Side-chain swaps in a minibinder against a Sua5/YciO/YrdC/YwlC family protein

The target was a Sua5/YciO/YrdC/YwlC family protein from Moraxella sp. Tifton1.

Target sequence: MQTLYLHPQNPQPRLLKQIANALNDAQLIIYPTQMGYAILSHMNAKNNLHKISTIHQIINTTHHTLLCRSLSEAAQYADINNQQFKIIKNQSNDIARFILSPTKQTPKYLNTKNAIGIHITNHPLTNALIDLLETPVVIHELHHEIIDTTTTYEIQENLSQHIDILVDAGTINPSPLSTKNLIE

Starting minibinder sequence: MSEIQYESSMVMIDWDEDMLLEEIDNEASEEFMEEMKEAVEEGDFEKARELIKEFLKENKDNEDVKLVAESLMTIVDFMEKYFEEEEEEEELER

The two are predicted to dock like this:
Amino acid sequence: MQTLYLHPQNPQPRLLKQIANALNDAQLIIYPTQMGYAILSHMNAKNNLHKISTIHQIINTTHHTLLCRSLSEAAQYADINNQQFKIIKNQSNDIARFILSPTKQTPKYLNTKNAIGIHITNHPLTNALIDLLETPVVIHELHHEIIDTTTTYEIQENLSQHIDILVDAGTINPSPLSTKNLIE
Amino acid sequence: MSEIQYESSMVMIDWDEDMLLEEIDNEASEEFMEEMKEAVEEGDFEKARELIKEFLKENKDNEDVKLVAESLMTIVDFMEKYFEEEEEEEELER
Repeated sequence: MQTLYLHPQNPQPRLLKQIANALNDAQLIIYPTQMGYAILSHMNAKNNLHKISTIHQIINTTHHTLLCRSLSEAAQYADINNQQFKIIKNQSNDIARFILSPTKQTPKYLNTKNAIGIHITNHPLTNALIDLLETPVVIHELHHEIIDTTTTYEIQENLSQHIDILVDAGTINPSPLSTKNLIE
Repeated sequence: MSEIQYESSMVMIDWDEDMLLEEIDNEASEEFMEEMKEAVEEGDFEKARELIKEFLKENKDNEDVKLVAESLMTIVDFMEKYFEEEEEEEELER
């Protein structure tokens, strides 16, 4: 596992490009997000699920979740009607995953029983990375009650043989992601 | 926390099912997943492993099936270990 040190307020463009290239090469990374440190995978890297299965005991996830920069980006991968749009906009300050019906543009492996999770983020480091990728990313939450994710120490101890890159941006308090099912 | 671990394991099995059906969506694959999940839910982990091995044997030339089977075996082994640890803790508390 390689560790990259990313400044939380002034990220080096060279490091962001290195991280984006790693995702494009189907590498798994741990990256600072609005929820704290989480595992990111490229949307098209379906074989990364095998690696996630070897550590599933420390993953806190209930649905495949795409991390999107905006509602317009999310609408490419999930069907959003007018009522659902209003609900999502009214909860834009919440750290929430919305369960929606996937579109045909969503990779099939991310479609579990005609459902996908969408998280819309305004987190600066996450947006900077997705801007370089020009696609959403799959996010896998770490179970902060099983391992302490406020720093990278326990992340290194538990994940060093399973993750390709750890992006260390210092101490981050985890924030829980709520799930809101908007399907019917 | 053991309930959370069980739920996470079942979610990962569902994800392996989605990956498998993307590659070979047919009656045999659907029946395999249904029977394997039923065995896991009943706690019959030996049956679950037998089903996975048989399905892999029937699909040995498919790399995606190989990856899914390895993932399912890892999850089943973890779930069996979890149940064995619960039994050991009960015996020690006596």

All structures and effects on binding described here were computed by a structure prediction model, so they are plausible guesses rather than measurements.

The first round swapped L to Y at position 67, in the binder's fourth helix, and the predicted effect was negative. The starting design had no reliable placement on the target, and the larger, aromatic side chain did not give it one. With no dependable contacts to compare, the reason was unclear. The starting design remained the running best.

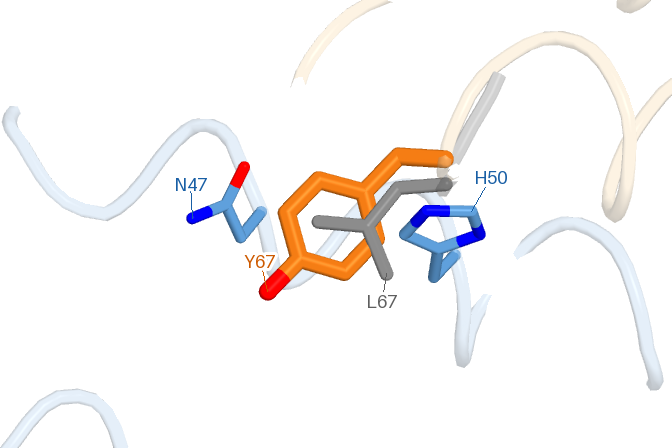
The L to Y swap at position 67 is shown near target N47 and H50, with the old side chain in gray, the new one in orange and target residues in blue. Here and below, any dashes link polar atoms that lie close in one sampled model; some don't hold up in repeat predictions, and the text doesn't count them.

Round two combined S to R at position 8, in the first helix, with D to H at position 64, in the fourth. The modelled interaction got weaker. Together the swaps made the binder less negatively charged, but its position on the target stayed uncertain, and neither could be blamed individually. Both were dropped.

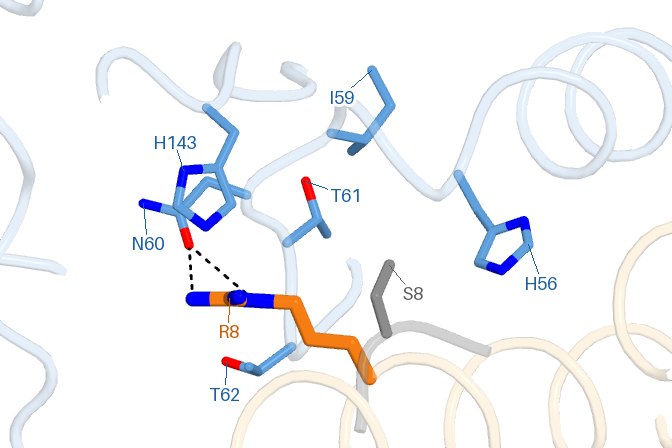
The S to R swap at position 8 is shown with target H56, I59, N60, T61, T62 and H143.

In round three, E to I at position 22 was predicted to diminish binding. This replaced an acid on the first helix with a branched hydrocarbon. The binder still lacked a settled pose, so no particular contact could account for the decline, and E22 stayed.

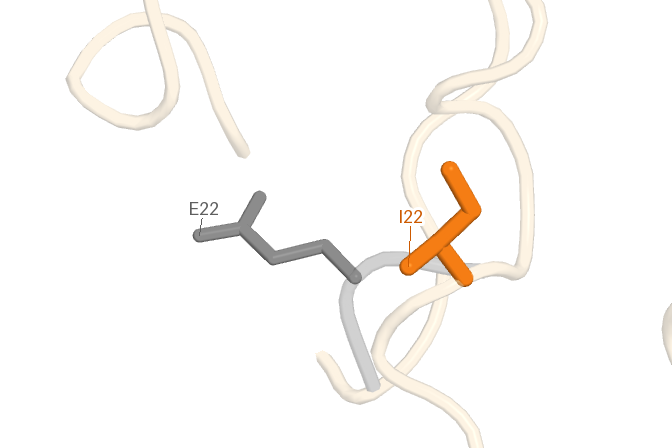
The E to I swap at position 22 is shown with the old binder laid onto the new pose and no target residue close enough to draw.

Round four paired D to I at position 18 with E to D at position 22, and predicted affinity decreased. One swap removed a charge from the first helix, while the other shortened an acid a turn further along. No trustworthy interface emerged to separate their effects, and the pair was discarded.

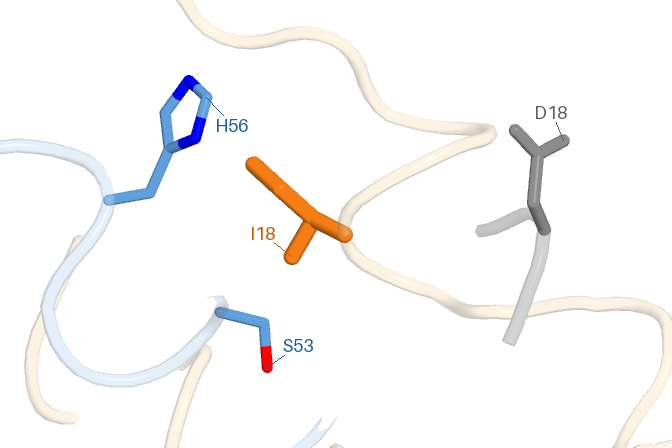
The D to I swap at position 18 is shown near target S53 and H56, with the old binder laid onto the new pose.

Swapping I to Q at position 4 in round five left predicted binding essentially unchanged. The new amide, near the start of the first helix, could donate and accept hydrogen bonds, but it found no consistent partner on the target. The running best stayed as it was.

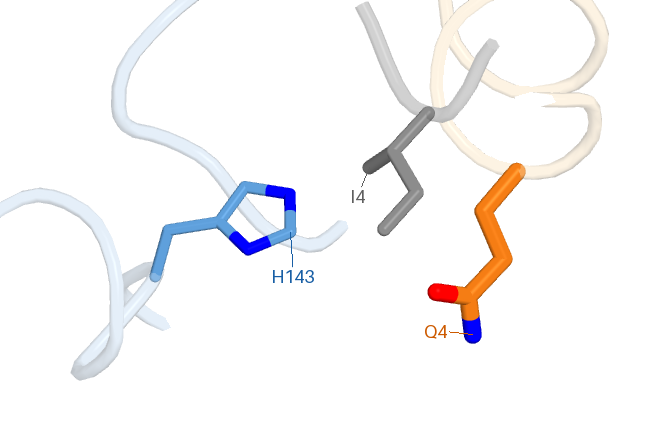
The I to Q swap at position 4 is shown with target H143.

Round six tried D to V at position 18, and the modelled interface deteriorated. As with the isoleucine tried there earlier, the binder could not be placed with confidence, so there was no defined surface against which to judge the new side chain. The swap was not kept.

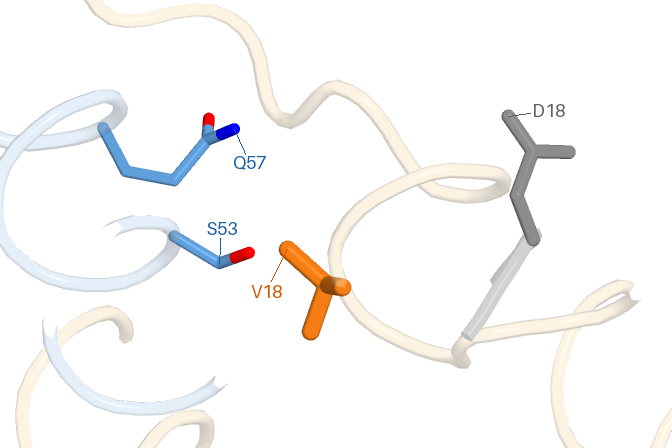
The D to V swap at position 18 is shown near target S53 and Q57, with the old binder laid onto the new pose.

With E to V at position 22 in round seven, the predicted effect was negative. Both branched hydrophobic replacements for this glutamate had now fared worse than the original. The docking remained too uncertain to say why, and the starting design was retained.

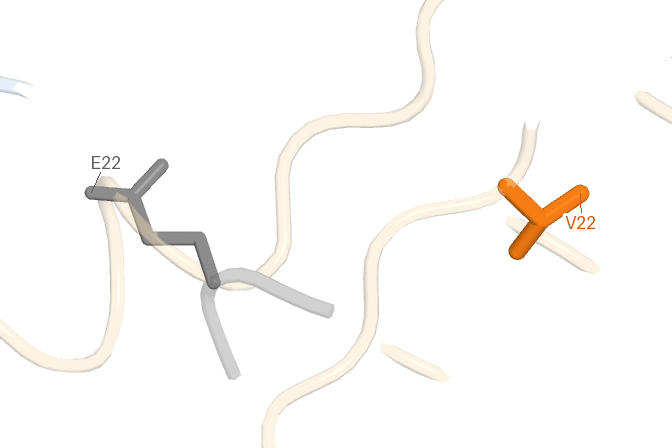
The E to V swap at position 22 is shown with the old binder laid onto the new pose and no target residue within drawing range.

Round eight changed I to G at position 75, and the modelled interaction weakened. Glycine offers no side chain for packing and tends to destabilize helices, either of which might have mattered here in the fourth helix. Without a reliable pose this remained conjecture, and I75 was kept.

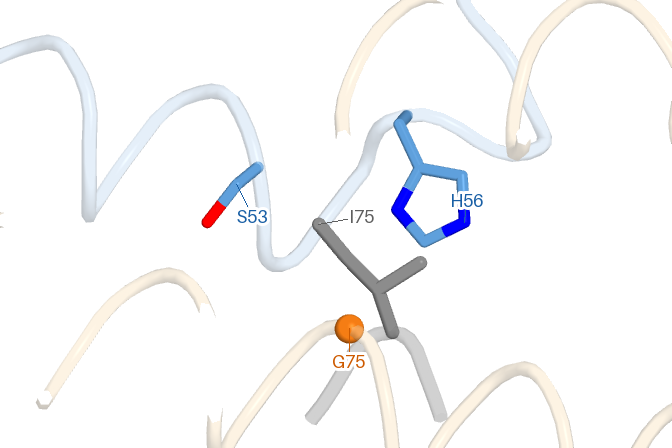
The I to G swap at position 75 is shown with target S53 and H56.

In round nine, D to F at position 16 was predicted to boost binding greatly. The aspartate had belonged to a binder with no settled position, whereas the phenylalanine packed against L49 and S53 on a target helix. A carboxylate is costly to bury beside a leucine, while an aromatic ring can cover it and exclude water. The ring therefore probably gave the binder's first helix a hydrophobic anchor. This design became the running best.

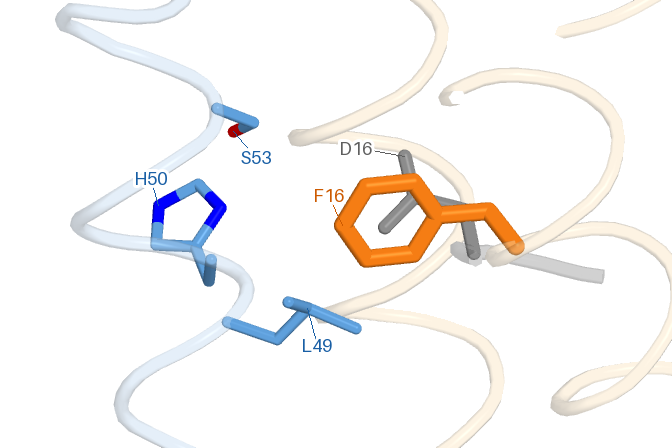
The D to F swap at position 16 is shown with target L49, H50 and S53.

Round ten brought together S to N at position 9 and T to I at position 74, and predicted affinity fell. Binder N9 hydrogen bonded to target H56 as the serine had, and binder I74 rested against target T54 as the threonine had. Elsewhere, a salt bridge between binder D64 and target K46 disappeared. With the local contacts so similar, the decline had no clear explanation and could not be assigned to either swap. Neither was carried forward.

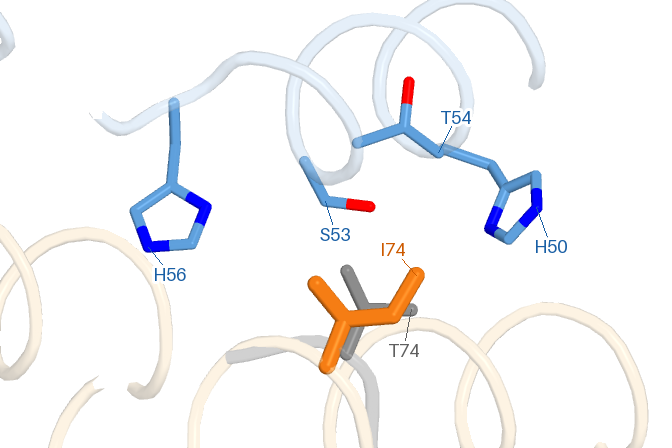
The T to I swap at position 74 is shown with target H50, S53, T54 and H56.

Round eleven swapped S to T at position 8 and E to K at position 23, and the modelled interface deteriorated sharply. Binder S8 had only grazed target I59, and the threonine made similarly faint contact with H56, I59 and T61. Binder E23 had formed a salt bridge with target K46, but the lysine put a positive charge next to that residue instead. Binder D64 also lost its bridge to K46, while binder M12 gained packing against target I59. Repulsion between the lysines was a plausible cause, although the swaps were not tested apart. Both were rejected.

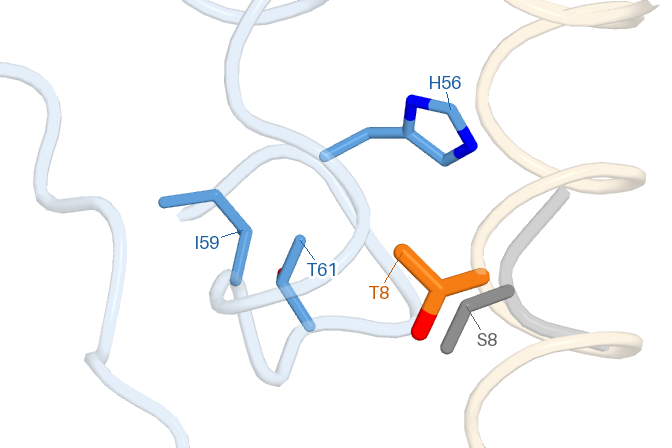
The S to T swap at position 8 is shown with target H56, I59 and T61.

In round twelve, D to V at position 18 was made on the design carrying F16, and the modelled interaction got much stronger. The aspartate had lain against target T112, whereas the valine packed on target Y109, whose aromatic ring suits a nonpolar neighbor. Binder E22 traded its packing on target K108 for a salt bridge with K46. The gain came despite the loss of the bridge from binder D64 to target K46 and of the contact between binder T74 and target T54.

The same swap had been unfavorable in round six, which suggested that valine helped only once F16 had settled the helix in a position to reach the tyrosine. The design with F16 and V18 became the running best.

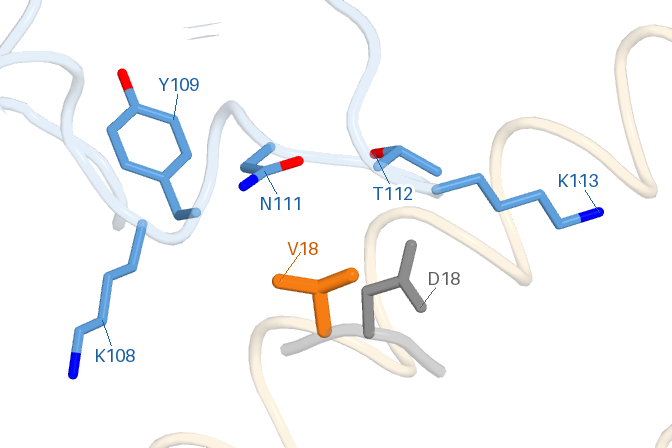
The D to V swap at position 18 is shown with target K108, Y109, N111, T112 and K113.

Round thirteen replaced S with Y at position 71, and predicted affinity decreased steeply. From the fourth helix, the serine had hydrogen bonded to target H50 and S53. The tyrosine still bonded to H50 and also packed against it, but the bond to S53 was gone, and binder L67 lost its own packing on H50. The ring was probably too bulky for a spot where the helices approached closely, so that it displaced a neighbor in making its own contact. S71 was retained.

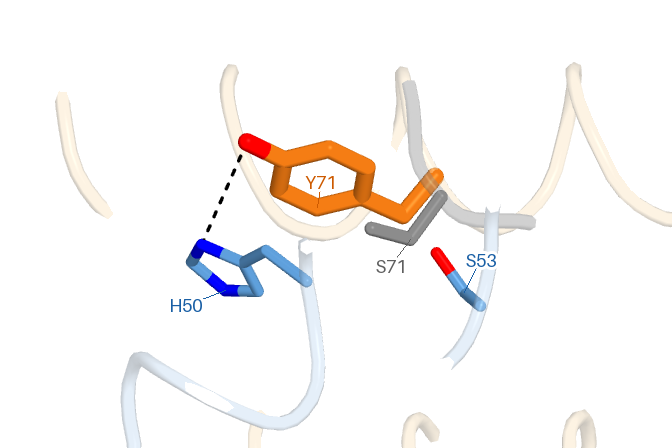
The S to Y swap at position 71 is shown with target H50 and S53.

For Y to L at position 82, in round fourteen, the predicted effect was neutral. Neither side chain made lasting contact with the target, suggesting that this part of the fourth helix lay outside the interface. The running best kept its tyrosine.

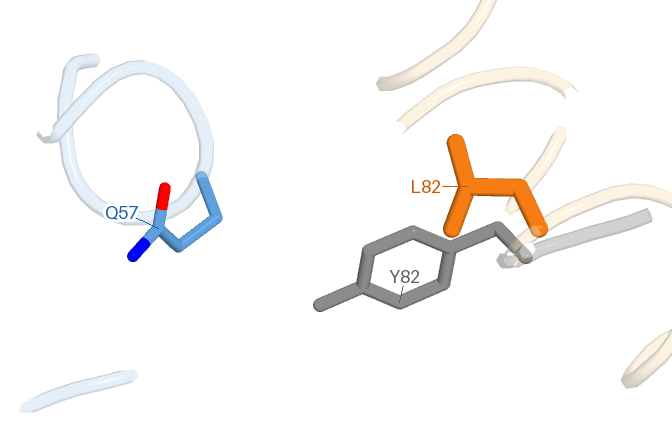
The Y to L swap at position 82 is shown with target Q57.

Round fifteen combined I to Q at position 4 with W to S at position 15, and the modelled interface improved. Binder I4 had had no regular partner, but Q4 hydrogen bonded to N60 and packed on T62 in a target loop. Binder W15 had spread across target L49, T61, H63, H64, T112 and H140. The much smaller serine instead hydrogen bonded to target H64 and the backbone of Y109.

The neighboring contacts shifted too. Binder V11 now packed on target H64, and binder M12 moved from target H56 to L49 and I52. Salt bridges from binder D14 to target K113 and from binder E23 to target K46 were lost. Removing the large indole may have let the helix settle differently, with methionine taking over the packing on L49. However, the glutamine swap had been tested alone only on the starting design, and the serine swap never had, so credit belonged to the pair. Both entered the running best.

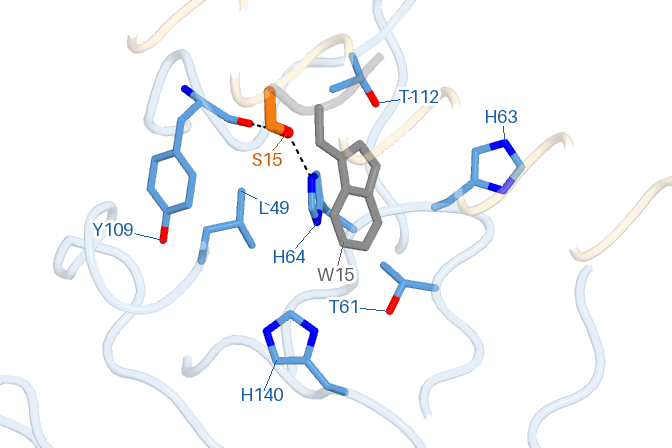
The W to S swap at position 15 is shown with target L49, T61, H63, H64, Y109, T112 and H140.

In round sixteen, T to H at position 74 made no appreciable difference to predicted affinity. The threonine had only brushed target S53 and T54, whereas the histidine packed against both. Binder L67 also gained a hydrogen bond involving the backbone with target H50, and binder S71 gained one with target S53. These additions did not translate into a better design, for reasons the contacts did not reveal, and the swap was left out.

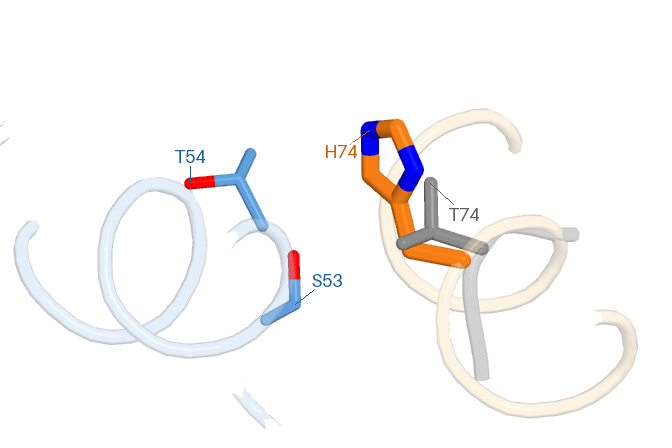
The T to H swap at position 74 is shown with target S53 and T54.

Round seventeen swapped E to D at position 22, and the modelled interaction was about as strong as before. The glutamate had formed a salt bridge with target K46, which the shorter aspartate only just reached. That particular bridge thus seemed dispensable, at least while a negative charge remained nearby. The running best kept E22.

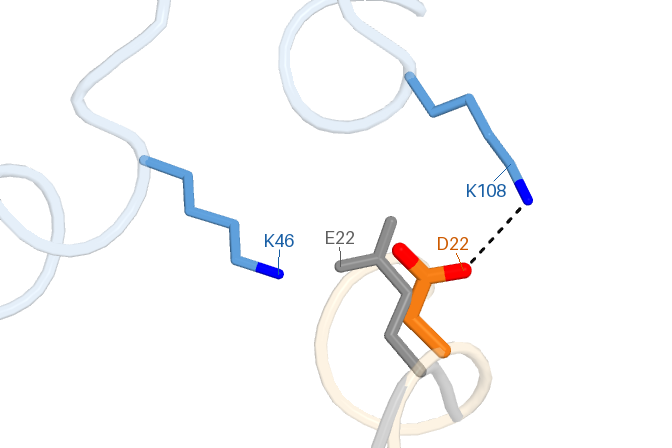
The E to D swap at position 22 is shown with target K46 and K108.

In round eighteen, E to R at position 3 left the modelled interface much as it was. Neither residue engaged the target consistently from the tip of the first helix, which probably explained why reversing the charge mattered so little. The swap was not adopted.

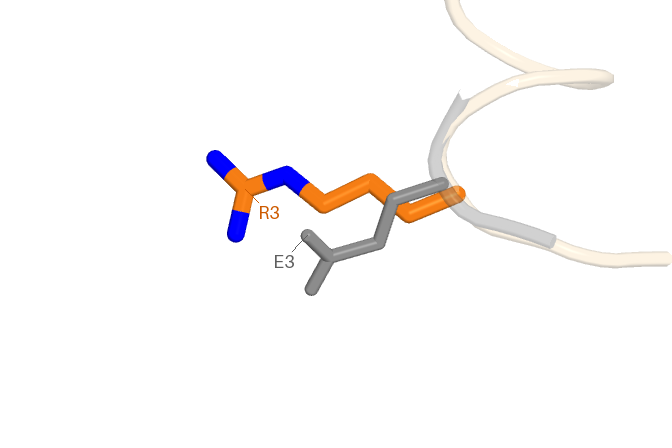
The E to R swap at position 3 is shown with no target residue near enough to draw.

The best design overall was the one from round fifteen, carrying Q4, S15, F16 and V18. Its predicted binding was far stronger than that of the starting design, and its interface was modelled with confidence.

Final minibinder sequence: MSEQQYESSMVMIDSFEVMLLEEIDNEASEEFMEEMKEAVEEGDFEKARELIKEFLKENKDNEDVKLVAESLMTIVDFMEKYFEEEEEEEELER

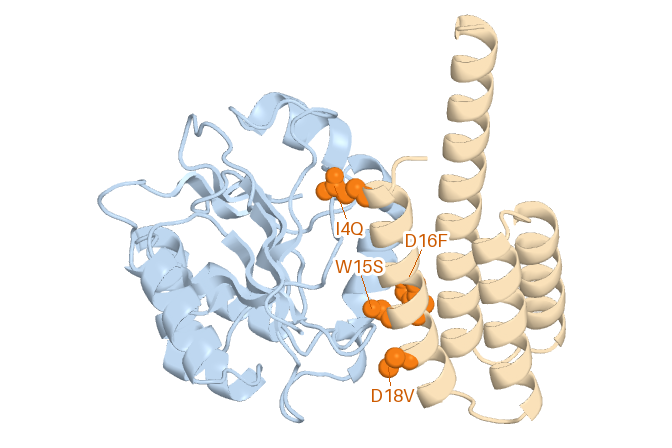
The whole final complex is shown with the target in pale blue, the binder in pale orange and the side chains that differ from the start as orange spheres.

The predictions favored a binder that laid its first and fourth helices against the target helix running from K46 to Q57, with nonpolar side chains at the center. Aromatic F16 covered target L49, H50 and S53, and the small, branched V18 met target K108 and Y109. These residues came from the swaps with the largest predicted gains. Beside them, flexible M12 packed on target L49, I52 and S53, and M19 on target K46, H50 and Y109. On the binder's fourth helix, L67 and V68 lay against target H50, I75 against S53 and H56, and F78 against H56 and Q57.

Around this core, the predictions favored polar side chains, mostly small ones. Binder S71 hydrogen bonded to target H50, S9 to H56, and S15 to H64 and the Y109 backbone, while the longer Q4 reached target N60. Binder V11 and D14 added packing on the loop residues H64 and T112 of the target. An acid at binder position 22 suited target K46, with either length tolerated, and the swaps at positions 3, 74 and 82 tried alone offered no predicted gain. The features to avoid, by these predictions, were an acid at position 16, an acid at position 18 once F16 was present, a bulky ring at position 71 and, less certainly, a positive charge facing target K46.